Side-chain replacements in an antibody Fv against a DUF2789 protein

The surface covered by the binder combined the target's N-terminal loop with a patch of helices and their adjoining loops. The target was a DUF2789 domain-containing protein from Gammaproteobacteria, and the binder was an antibody Fv. All structures and binding effects described here were computed predictions, not measurements.

Target sequence: MLGDIEYNINELFKQLGLECSDEAVDTFIKANQLPEEVKLVEAPFWTEQQRAFLKEEYKLDAVWTGPIDELNSRLHSDNMQN

Starting binder: VH: QVQLVQSGAEVKKPGASVKVSCKASGYNFLGQDIHWVRQAPGQGLEYMGWINPKKDTTNYAQKFQGRVTMTRDTSISTVYMEVRRLRSDDTAVYYCATDYFSNTVWGQGTLVTVSS VL: DIVMTQSPSSLSASVGDRVTITCRASQNIGDGLHWYQHEPGKAPKLLIYANSNLAGGVTSRFSGSGSGTDFTLTISTLQPEDFATYYCLQNYDKPVTFGGGTKVDIK

The two are predicted to dock like this:
Amino acid sequence: MLGDIEYNINELFKQLGLECSDEAVDTFIKANQLPEEVKLVEAPFWTEQQRAFLKEEYKLDAVWTGPIDELNSRLHSDNMQN
Amino acid sequence: QVQLVQSGAEVKKPGASVKVSCKASGYNFLGQDIHWVRQAPGQGLEYMGWINPKKDTTNYAQKFQGRVTMTRDTSISTVYMEVRRLRSDDTAVYYCATDYFSNTVWGQGTLVTVSS
Amino acid sequence: DIVMTQSPSSLSASVGDRVTITCRASQNIGDGLHWYQHEPGKAPKLLIYANSNLAGGVTSRFSGSGSGTDFTLTISTLQPEDFATYYCLQNYDKPVTFGGGTKVDIK
């Protein structure tokens, strides 16, 4: 890597081209809760590029798997409380 | 997919300037720094600096301070790297690069030849 | 600036050999050490980042190890496509600096 990268959910959002502050992440998650049967990578709000990235990095790479799992959990867990 | 495409080769005389472009596609241009690295003939890789396209901020390696300027045009997802007061030892292949997830994406390189 | 010293500067090897390349930093750089492969006429390619993590799409024949100031790139079974120059890079402290490179040639 030429630059410094932390592998966390904020950086995942930045890499996806989304606003990446803690507040922006929380807002996105609350606004975009998924039904239990909808997998993260199948969510309707991803662009084709974002979807392709999530599929590829989850398949190939351990470092992004953690943040992707966190995002998936939070997109499904908060919805179950409502 | 993620791609950096650089402008073509240049031949310059000592004392002139060169401006190399690097057009990004396939990712959020504002989300990643663009780095510049060069390689002179028979030499290793040499880091030059970076530009943040969102903030329009730069950082240059000390060797290049005062001679190098990096700029960007967000409307066409392009960064520029200019070297002024060229010397013969500035002859090199110049690369732009960006980190994208678990990889580094590089431009194809631009040969700049400085000769009298 | 942090000086990165690679050794050897060049080596000759045969397909199937195990190859090791070392990189020494002039100060402790934690795990801020990365390895790049560079074939003449092509752009560089990231192999290993943060000392030991395999970059996306890179074969597991490559591995990184070490810590602090002393780092090693290992190619377990050299293949024809591995004949190139290898660079270590530190991004622990500014400015980013490359090692001098290690050229791996066919024997």

Numbering is sequential along each chain. Binder residues carry the prefix VH or VL, and residues without one belong to the target. In the starting model, both antibody chains gathered around Met1, Leu2 and Gly3, while CDR-H1 and CDR-H3 reached the region around Gln15. Each round altered the baseline, meaning the best design so far, and was compared with it.

Round 1. The binder with VH Asp99→Phe/Thr104→Ile was predicted to bind far less avidly than the baseline. In CDR-H3, VH Asp99 had rested against Met1 and Leu2 and hydrogen-bonded to the backbone of Leu2 and Gly3, while VH Thr104 lay against Leu2. The variant could not be placed reliably on the target. Phenylalanine cannot make the aspartate's hydrogen bonds, which may explain the loss, although the two replacements were not separated. Neither was kept.

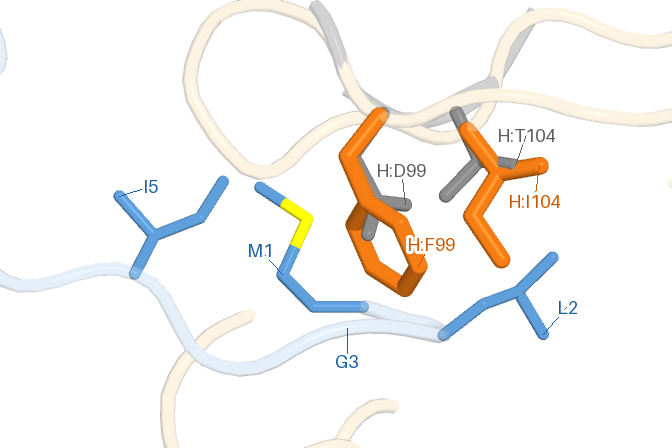
VH Asp99→Phe/Thr104→Ile laid onto the earlier pose beside Met1, Leu2, Gly3 and Ile5, with old side chains gray, new ones orange and target residues blue. Each close-up shows one of several predicted models, with close polar atoms joined by dashes; only those that persist from model to model count as bonds in the text.

Round 2. The VL Asn91→Tyr change was predicted to hurt binding severely. This CDR-L3 asparagine had hydrogen-bonded to the backbone of Met1 and Gly3, and the variant gave no dependable binding geometry. A bulky, rigid ring was probably unable to present a polar group where the small amide had. The baseline stood.

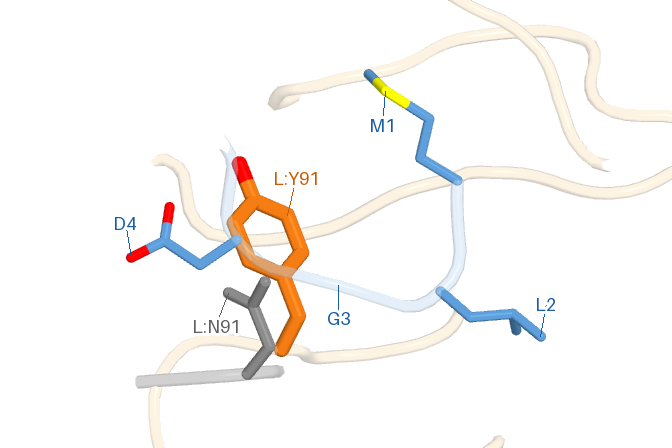
VL Asn91→Tyr with Met1, Leu2, Gly3 and Asp4.

Round 3. For the VH Tyr27→Val/VL Asn91→Tyr variant, the computed strength of binding shrank. VH Tyr27, in CDR-H1, had made no consistent contact with the target, whereas the VL replacement again removed the amide that held the N-terminal backbone. The model remained uncertain, and the contacts did not explain why the loss was milder than in round 2. The pair was dropped.

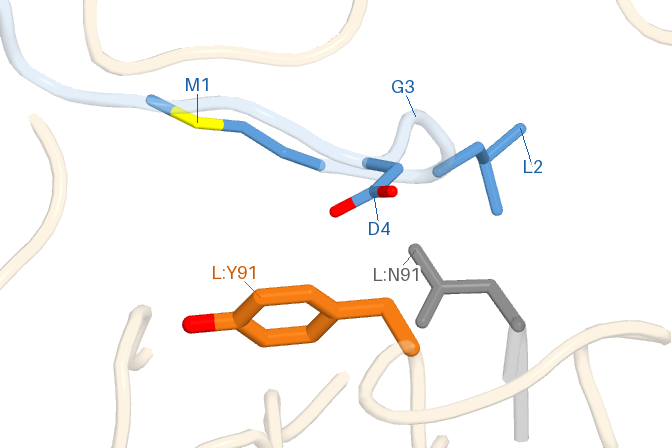
The VL Asn91→Tyr replacement of round 3, near target residues Met1 to Asp4.

Round 4. After VH Asp99→Tyr/VL Leu89→Ile, the binder showed a predicted loss in affinity relative to the baseline. VL Leu89, in CDR-L3, had only grazed Met1 and Leu2, and the variant's position on the target was unresolved. Loss of the aspartate's backbone hydrogen bonds seemed the likelier cause, though the branched isoleucine may have contributed. Both replacements were discarded.

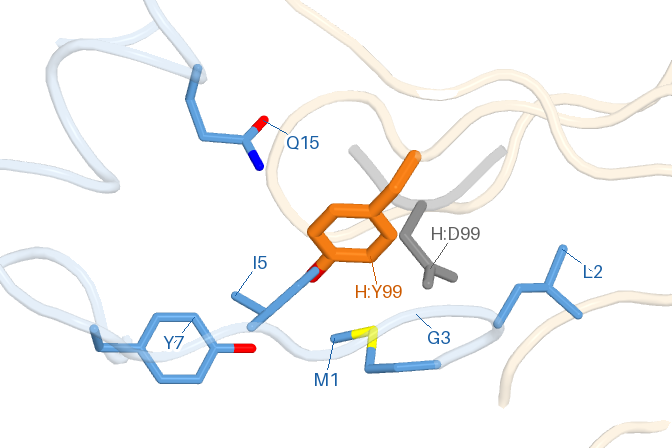
VH Asp99→Tyr with Met1, Leu2, Gly3, Ile5, Tyr7 and Gln15.

Round 5. The binder with VH Gly31→Tyr was expected to bind about as avidly as the baseline. The CDR-H1 glycine had lain just within reach of Lys14, and the tyrosine settled against Gly17. The position evidently had room for a ring, but contact with a loop glycine may have buried too little surface to matter. The baseline was unchanged.

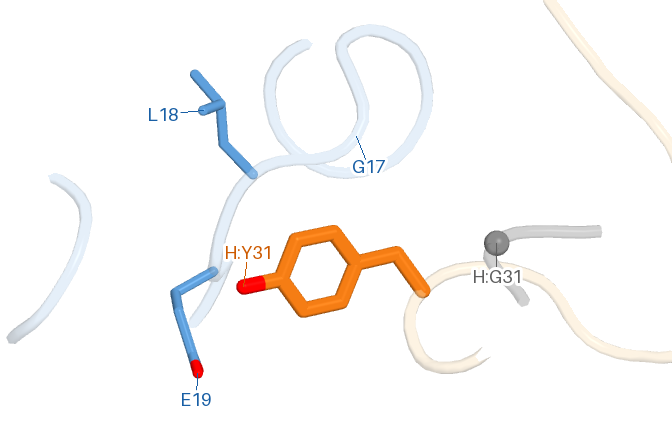
VH Gly31→Tyr beside Gly17, Leu18 and Glu19.

Round 6. The VH Ser102→Glu/VL Tyr49→Pro change was computed to hurt binding. VH Ser102, in CDR-H3, had hydrogen-bonded to Glu57, and the framework residue VL Tyr49 had lain against Met1 and Val63. No trustworthy arrangement emerged for the variant. A glutamate could have been repelled by Glu57, while proline removed the aromatic ring and may have strained the backbone. Either could account for the result, and neither was retained.

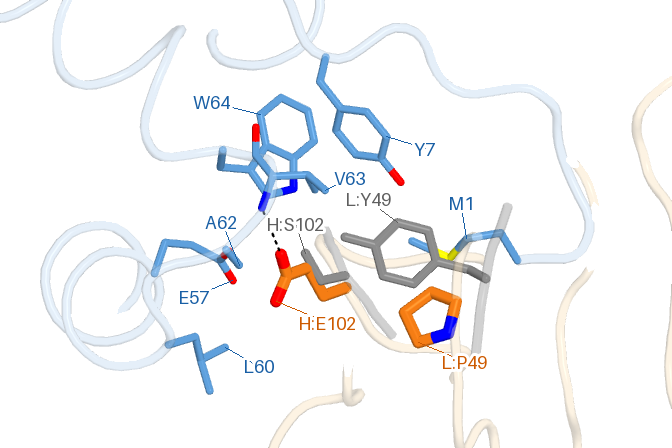
VH Ser102→Glu/VL Tyr49→Pro with Met1, Tyr7, Glu57, Leu60, Ala62, Val63 and Trp64.

Round 7. For the VH Gln32→Leu/Phe101→Pro variant, the modelled strength of binding fell. VH Gln32, in CDR-H1, had hydrogen-bonded to Gln15. VH Phe101, in CDR-H3, had nestled among Leu12, Gln15, Phe53, Glu57 and Trp64, with its backbone also bonded to Gln15. The variant could not be positioned with confidence. Leucine lacks a polar side chain, and proline lacks both the large ring and a backbone NH, so both may have loosened the hold around Gln15. The pair was set aside.

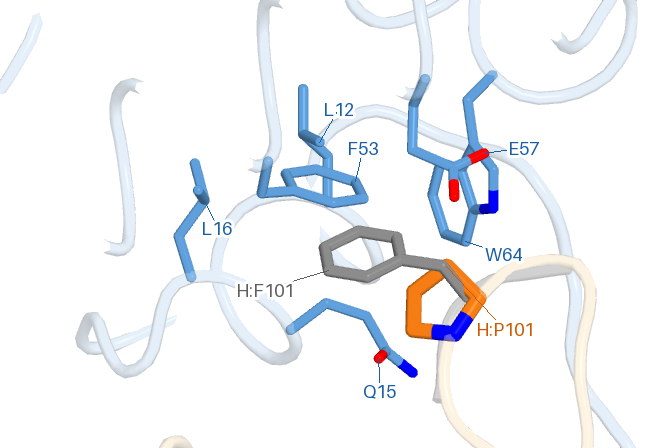
VH Phe101→Pro laid onto the earlier pose among Leu12, Gln15, Leu16, Phe53, Glu57 and Trp64.

Round 8. After VH Phe101→Met, the binder showed approximate parity with the baseline in predicted affinity. The methionine still touched Phe53 but now lay against Leu16, Gln49 and Gln50, and its backbone hydrogen-bonded to Gln15. VH Gln32 gained contact with Lys14, and the VH Ser102 backbone bonded to Gln15. In exchange, VH Ser102 lost Glu57 and VL Tyr49 lost Val63. A flexible nonpolar side chain thus appeared able to stand in for the ring, but the baseline kept phenylalanine.

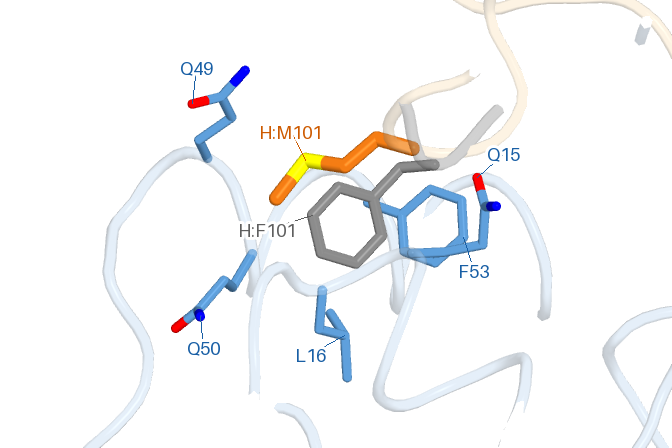
VH Phe101→Met with Gln15, Leu16, Gln49, Gln50 and Phe53, the old binder laid onto the new pose.

Round 9. The binder with VH Gly26→Ser was predicted to bind more avidly than the baseline. The glycine backbone, in CDR-H1, had hydrogen-bonded to Gln49, whereas the serine made no lasting contact. Its neighbour VH Tyr27, however, now lay against Leu16, Gln49 and Gln50. The benefit was probably indirect, since serine allows fewer backbone conformations and may have changed how the loop sat. This variant became the baseline.

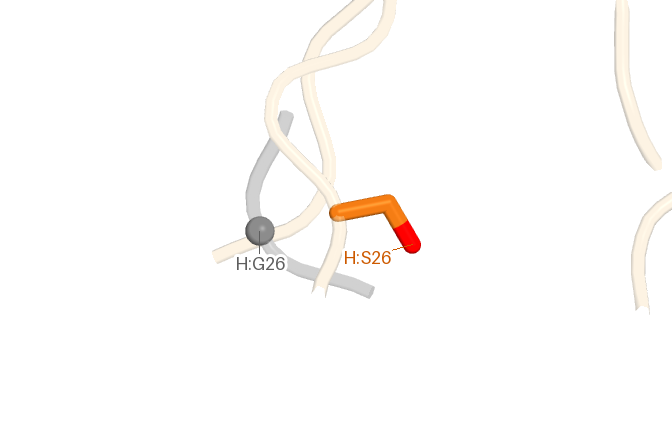
VH Gly26→Ser, the old binder laid onto the new pose, with no target residue near enough to be drawn.

Round 10. The VH Gly31→Asp/Tyr100→Leu change was predicted to help binding. Where glycine had skimmed Lys14, the aspartate rested against Cys20. In CDR-H3, the tyrosine's contact with Phe53 gave way to a leucine contact with Gln15. VH Asn28 gained a backbone-to-backbone hydrogen bond with Gly17 and contact with Leu18, and the VH Val2 backbone bonded to Gln49, while VH Tyr27 lost its recent contacts. A closer fit along the loop from Gly17 to Cys20 may have produced the gain, but neither replacement could be credited alone. Both were carried forward.

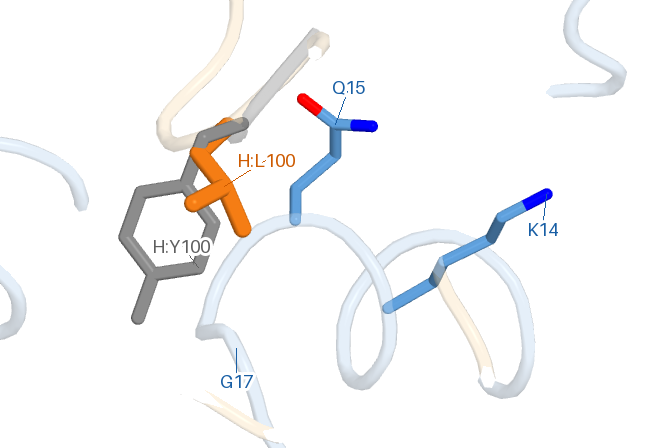
VH Tyr100→Leu with Lys14, Gln15 and Gly17, the old binder laid onto the new pose.

Round 11. For the VH Phe101→Tyr variant, the expected strength of binding declined. In this baseline the phenylalanine lay against Leu16, Gln49, Gln50 and Phe53, with its backbone bonded to Gln15. Tyrosine preserved all of this, and only the bond between VH Val2 and Gln49 disappeared, so the contacts explained little. As methionine had been tolerated earlier, the hydroxyl may have been costly to accommodate in a partly nonpolar site. Phenylalanine stayed.

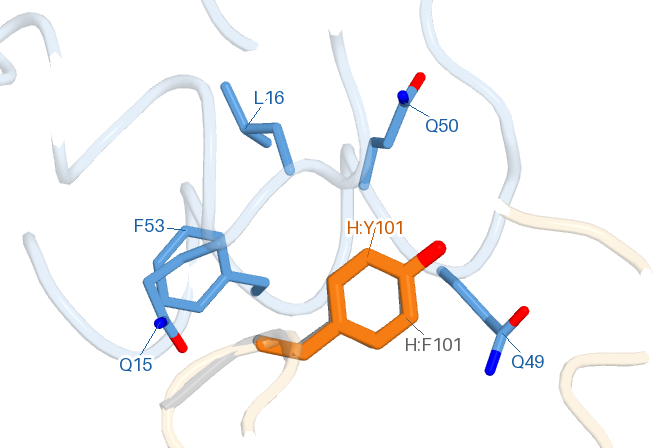
VH Phe101→Tyr among Gln15, Leu16, Gln49, Gln50 and Phe53.

Round 12. After VL Asn53→Tyr/Gly56→Phe, the computed affinity was roughly level with the baseline. Both positions are in CDR-L2. The tyrosine turned glancing contacts with Ala62 and Val63 into firmer ones, and the phenylalanine lay against Ala52 and Glu56, where glycine had only brushed Glu56. The bond between VH Val2 and Gln49 was lost. Added aromatic surface at the rim apparently brought no net benefit, and the pair was not adopted.

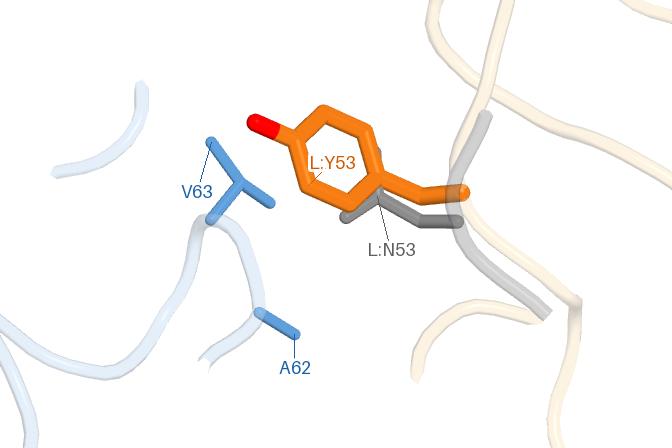
VL Asn53→Tyr beside Ala62 and Val63.

Round 13. The binder with VL Asn91→Gln/Tyr92→Phe was expected to bind more avidly than the baseline. The glutamine kept the asparagine's contact with Gly3 but hydrogen-bonded to the backbone of Asp4 instead of Met1 and Gly3. Next to it in CDR-L3, the tyrosine had been marginally in touch with Asp4, and the phenylalanine made no regular contact. VH Val2 also settled against Gln49. Unlike the ring tried in round 2, a slender, flexible amide could plausibly still engage the target backbone, although its contribution was not isolated. Both replacements entered the baseline.

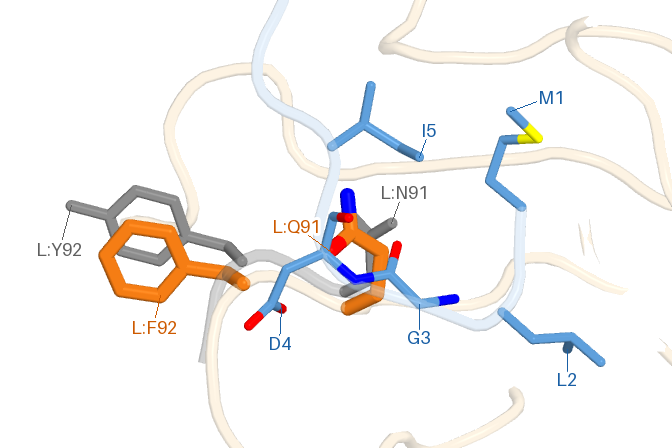
VL Asn91→Gln/Tyr92→Phe with target residues Met1 to Ile5.

Round 14. The VH Thr104→Trp change was predicted to hurt binding greatly. Threonine had sat against Leu2, but tryptophan made only slight contact with Met1, and the binder shifted on the target. VH Asp99 lost both its hydrogen bond and its close contact with Leu2, and VH Asp31 left Cys20. The indole was probably too large for the space beside Leu2. Threonine was retained.

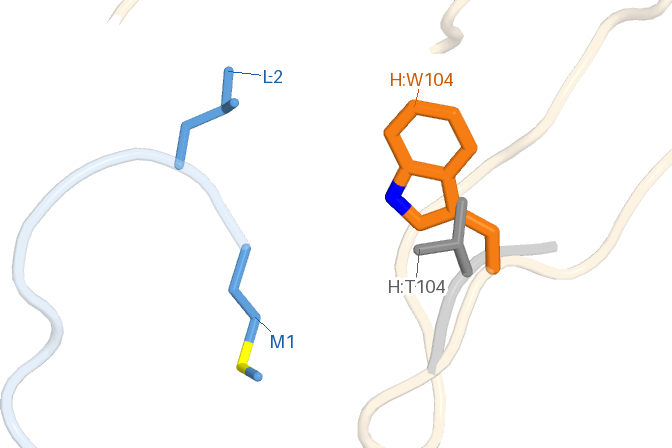
VH Thr104→Trp near Met1 and Leu2.

Round 15. For the VH Asp99→Leu/VL Tyr49→Ser variant, the predicted strength of binding dropped sharply. The aspartate had still held the backbone of Leu2 and Gly3, and VL Tyr49 had hydrogen-bonded to Glu57 while resting on Val63. The variant had no well-defined placement. Leucine is close to aspartate in size but cannot form its hydrogen bonds, and serine was probably too short to replace the tyrosine. Their shares of the loss were unknown, and both were dropped.

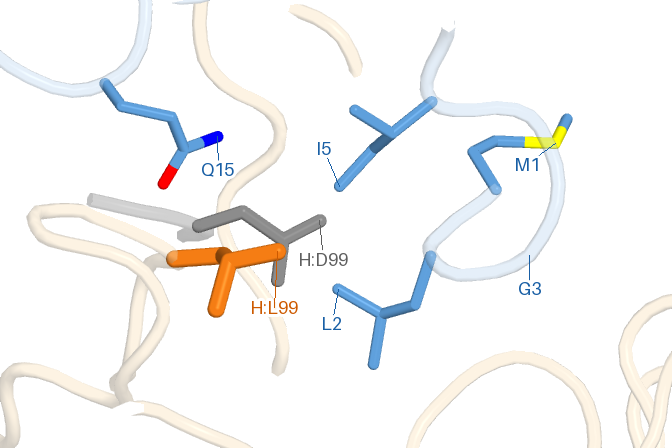
VH Asp99→Leu with Met1, Leu2, Gly3, Ile5 and Gln15.

Round 16. After VL Tyr49→Gly, the binder showed a modelled loss in affinity relative to the baseline. Glycine maintained neither the hydrogen bond to Glu57 nor the contact with Val63, and a new contact between VH Trp106 and Leu2 did not compensate. This single replacement suggested that the tyrosine mattered in its own right, consistent with rounds 6 and 15. The baseline stood.

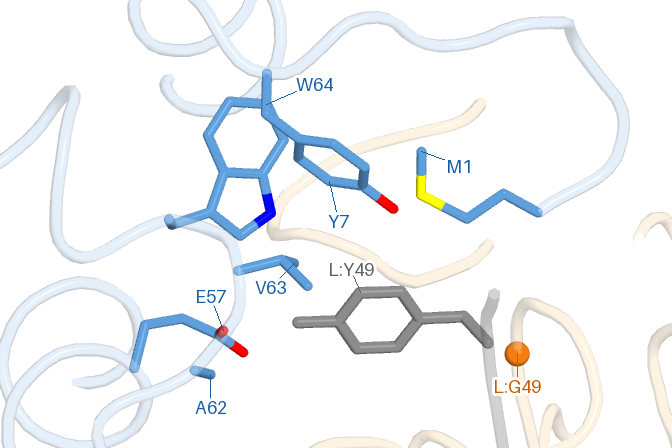
VL Tyr49→Gly with Met1, Tyr7, Glu57, Ala62, Val63 and Trp64.

The best design overall was that of round 13, carrying VH Gly26→Ser/Gly31→Asp/Tyr100→Leu and VL Asn91→Gln/Tyr92→Phe. It was predicted to bind far better than the starting Fv, with moderate confidence in the modelled interface.

Final binder: VH: QVQLVQSGAEVKKPGASVKVSCKASSYNFLDQDIHWVRQAPGQGLEYMGWINPKKDTTNYAQKFQGRVTMTRDTSISTVYMEVRRLRSDDTAVYYCATDLFSNTVWGQGTLVTVSS VL: DIVMTQSPSSLSASVGDRVTITCRASQNIGDGLHWYQHEPGKAPKLLIYANSNLAGGVTSRFSGSGSGTDFTLTISTLQPEDFATYYCLQQFDKPVTFGGGTKVDIK

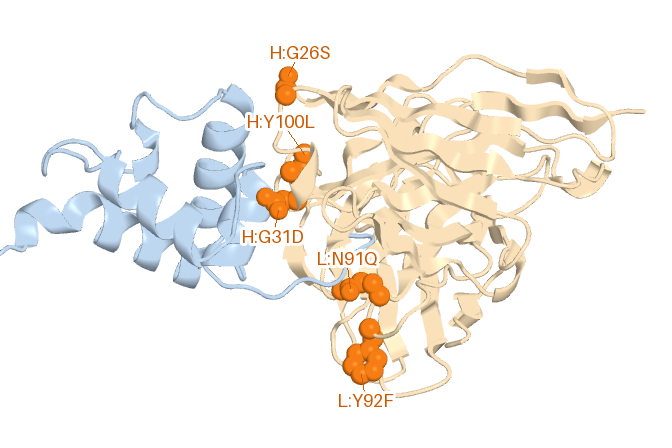
The whole final complex, with the target pale blue, the binder pale orange and side chains that differ from the start shown as orange spheres.

The predictions favored a close, polar grip on the target's N-terminal backbone. VH Asp99 bonded to Leu2 and Gly3, VL His34 and VL Tyr36 to Met1, and VL Gln91 to Asp4, which also formed a salt bridge with VL Lys94. VH His35, VH Thr104 and VL Leu46 lined this site. The preferred side chains were an amide at VL 91, a compact residue at VH 104 and aspartate at VH 99, though the last was only replaced alongside other changes. Every variant that put a ring at one of these positions fared worse.

On the helical patch, the predictions favored a nonpolar residue at VH 101, phenylalanine or methionine, against Leu16 and Phe53, with its backbone free to bond to Gln15. They also favored tyrosine at VL 49, spanning Glu57 and Val63. The best model had serine at VH 26, leucine at VH 100, and VH Asn28, VH Asp31 and VH Gln32 following the target from Lys14 to Cys20. Extra aromatic rings at the rim offered no computed advantage. The predictions argued against tyrosine at VH 101 and shortening VL 49 and, less firmly because they were tested only in pairs, against proline at VH 101 and glutamate at VH 102.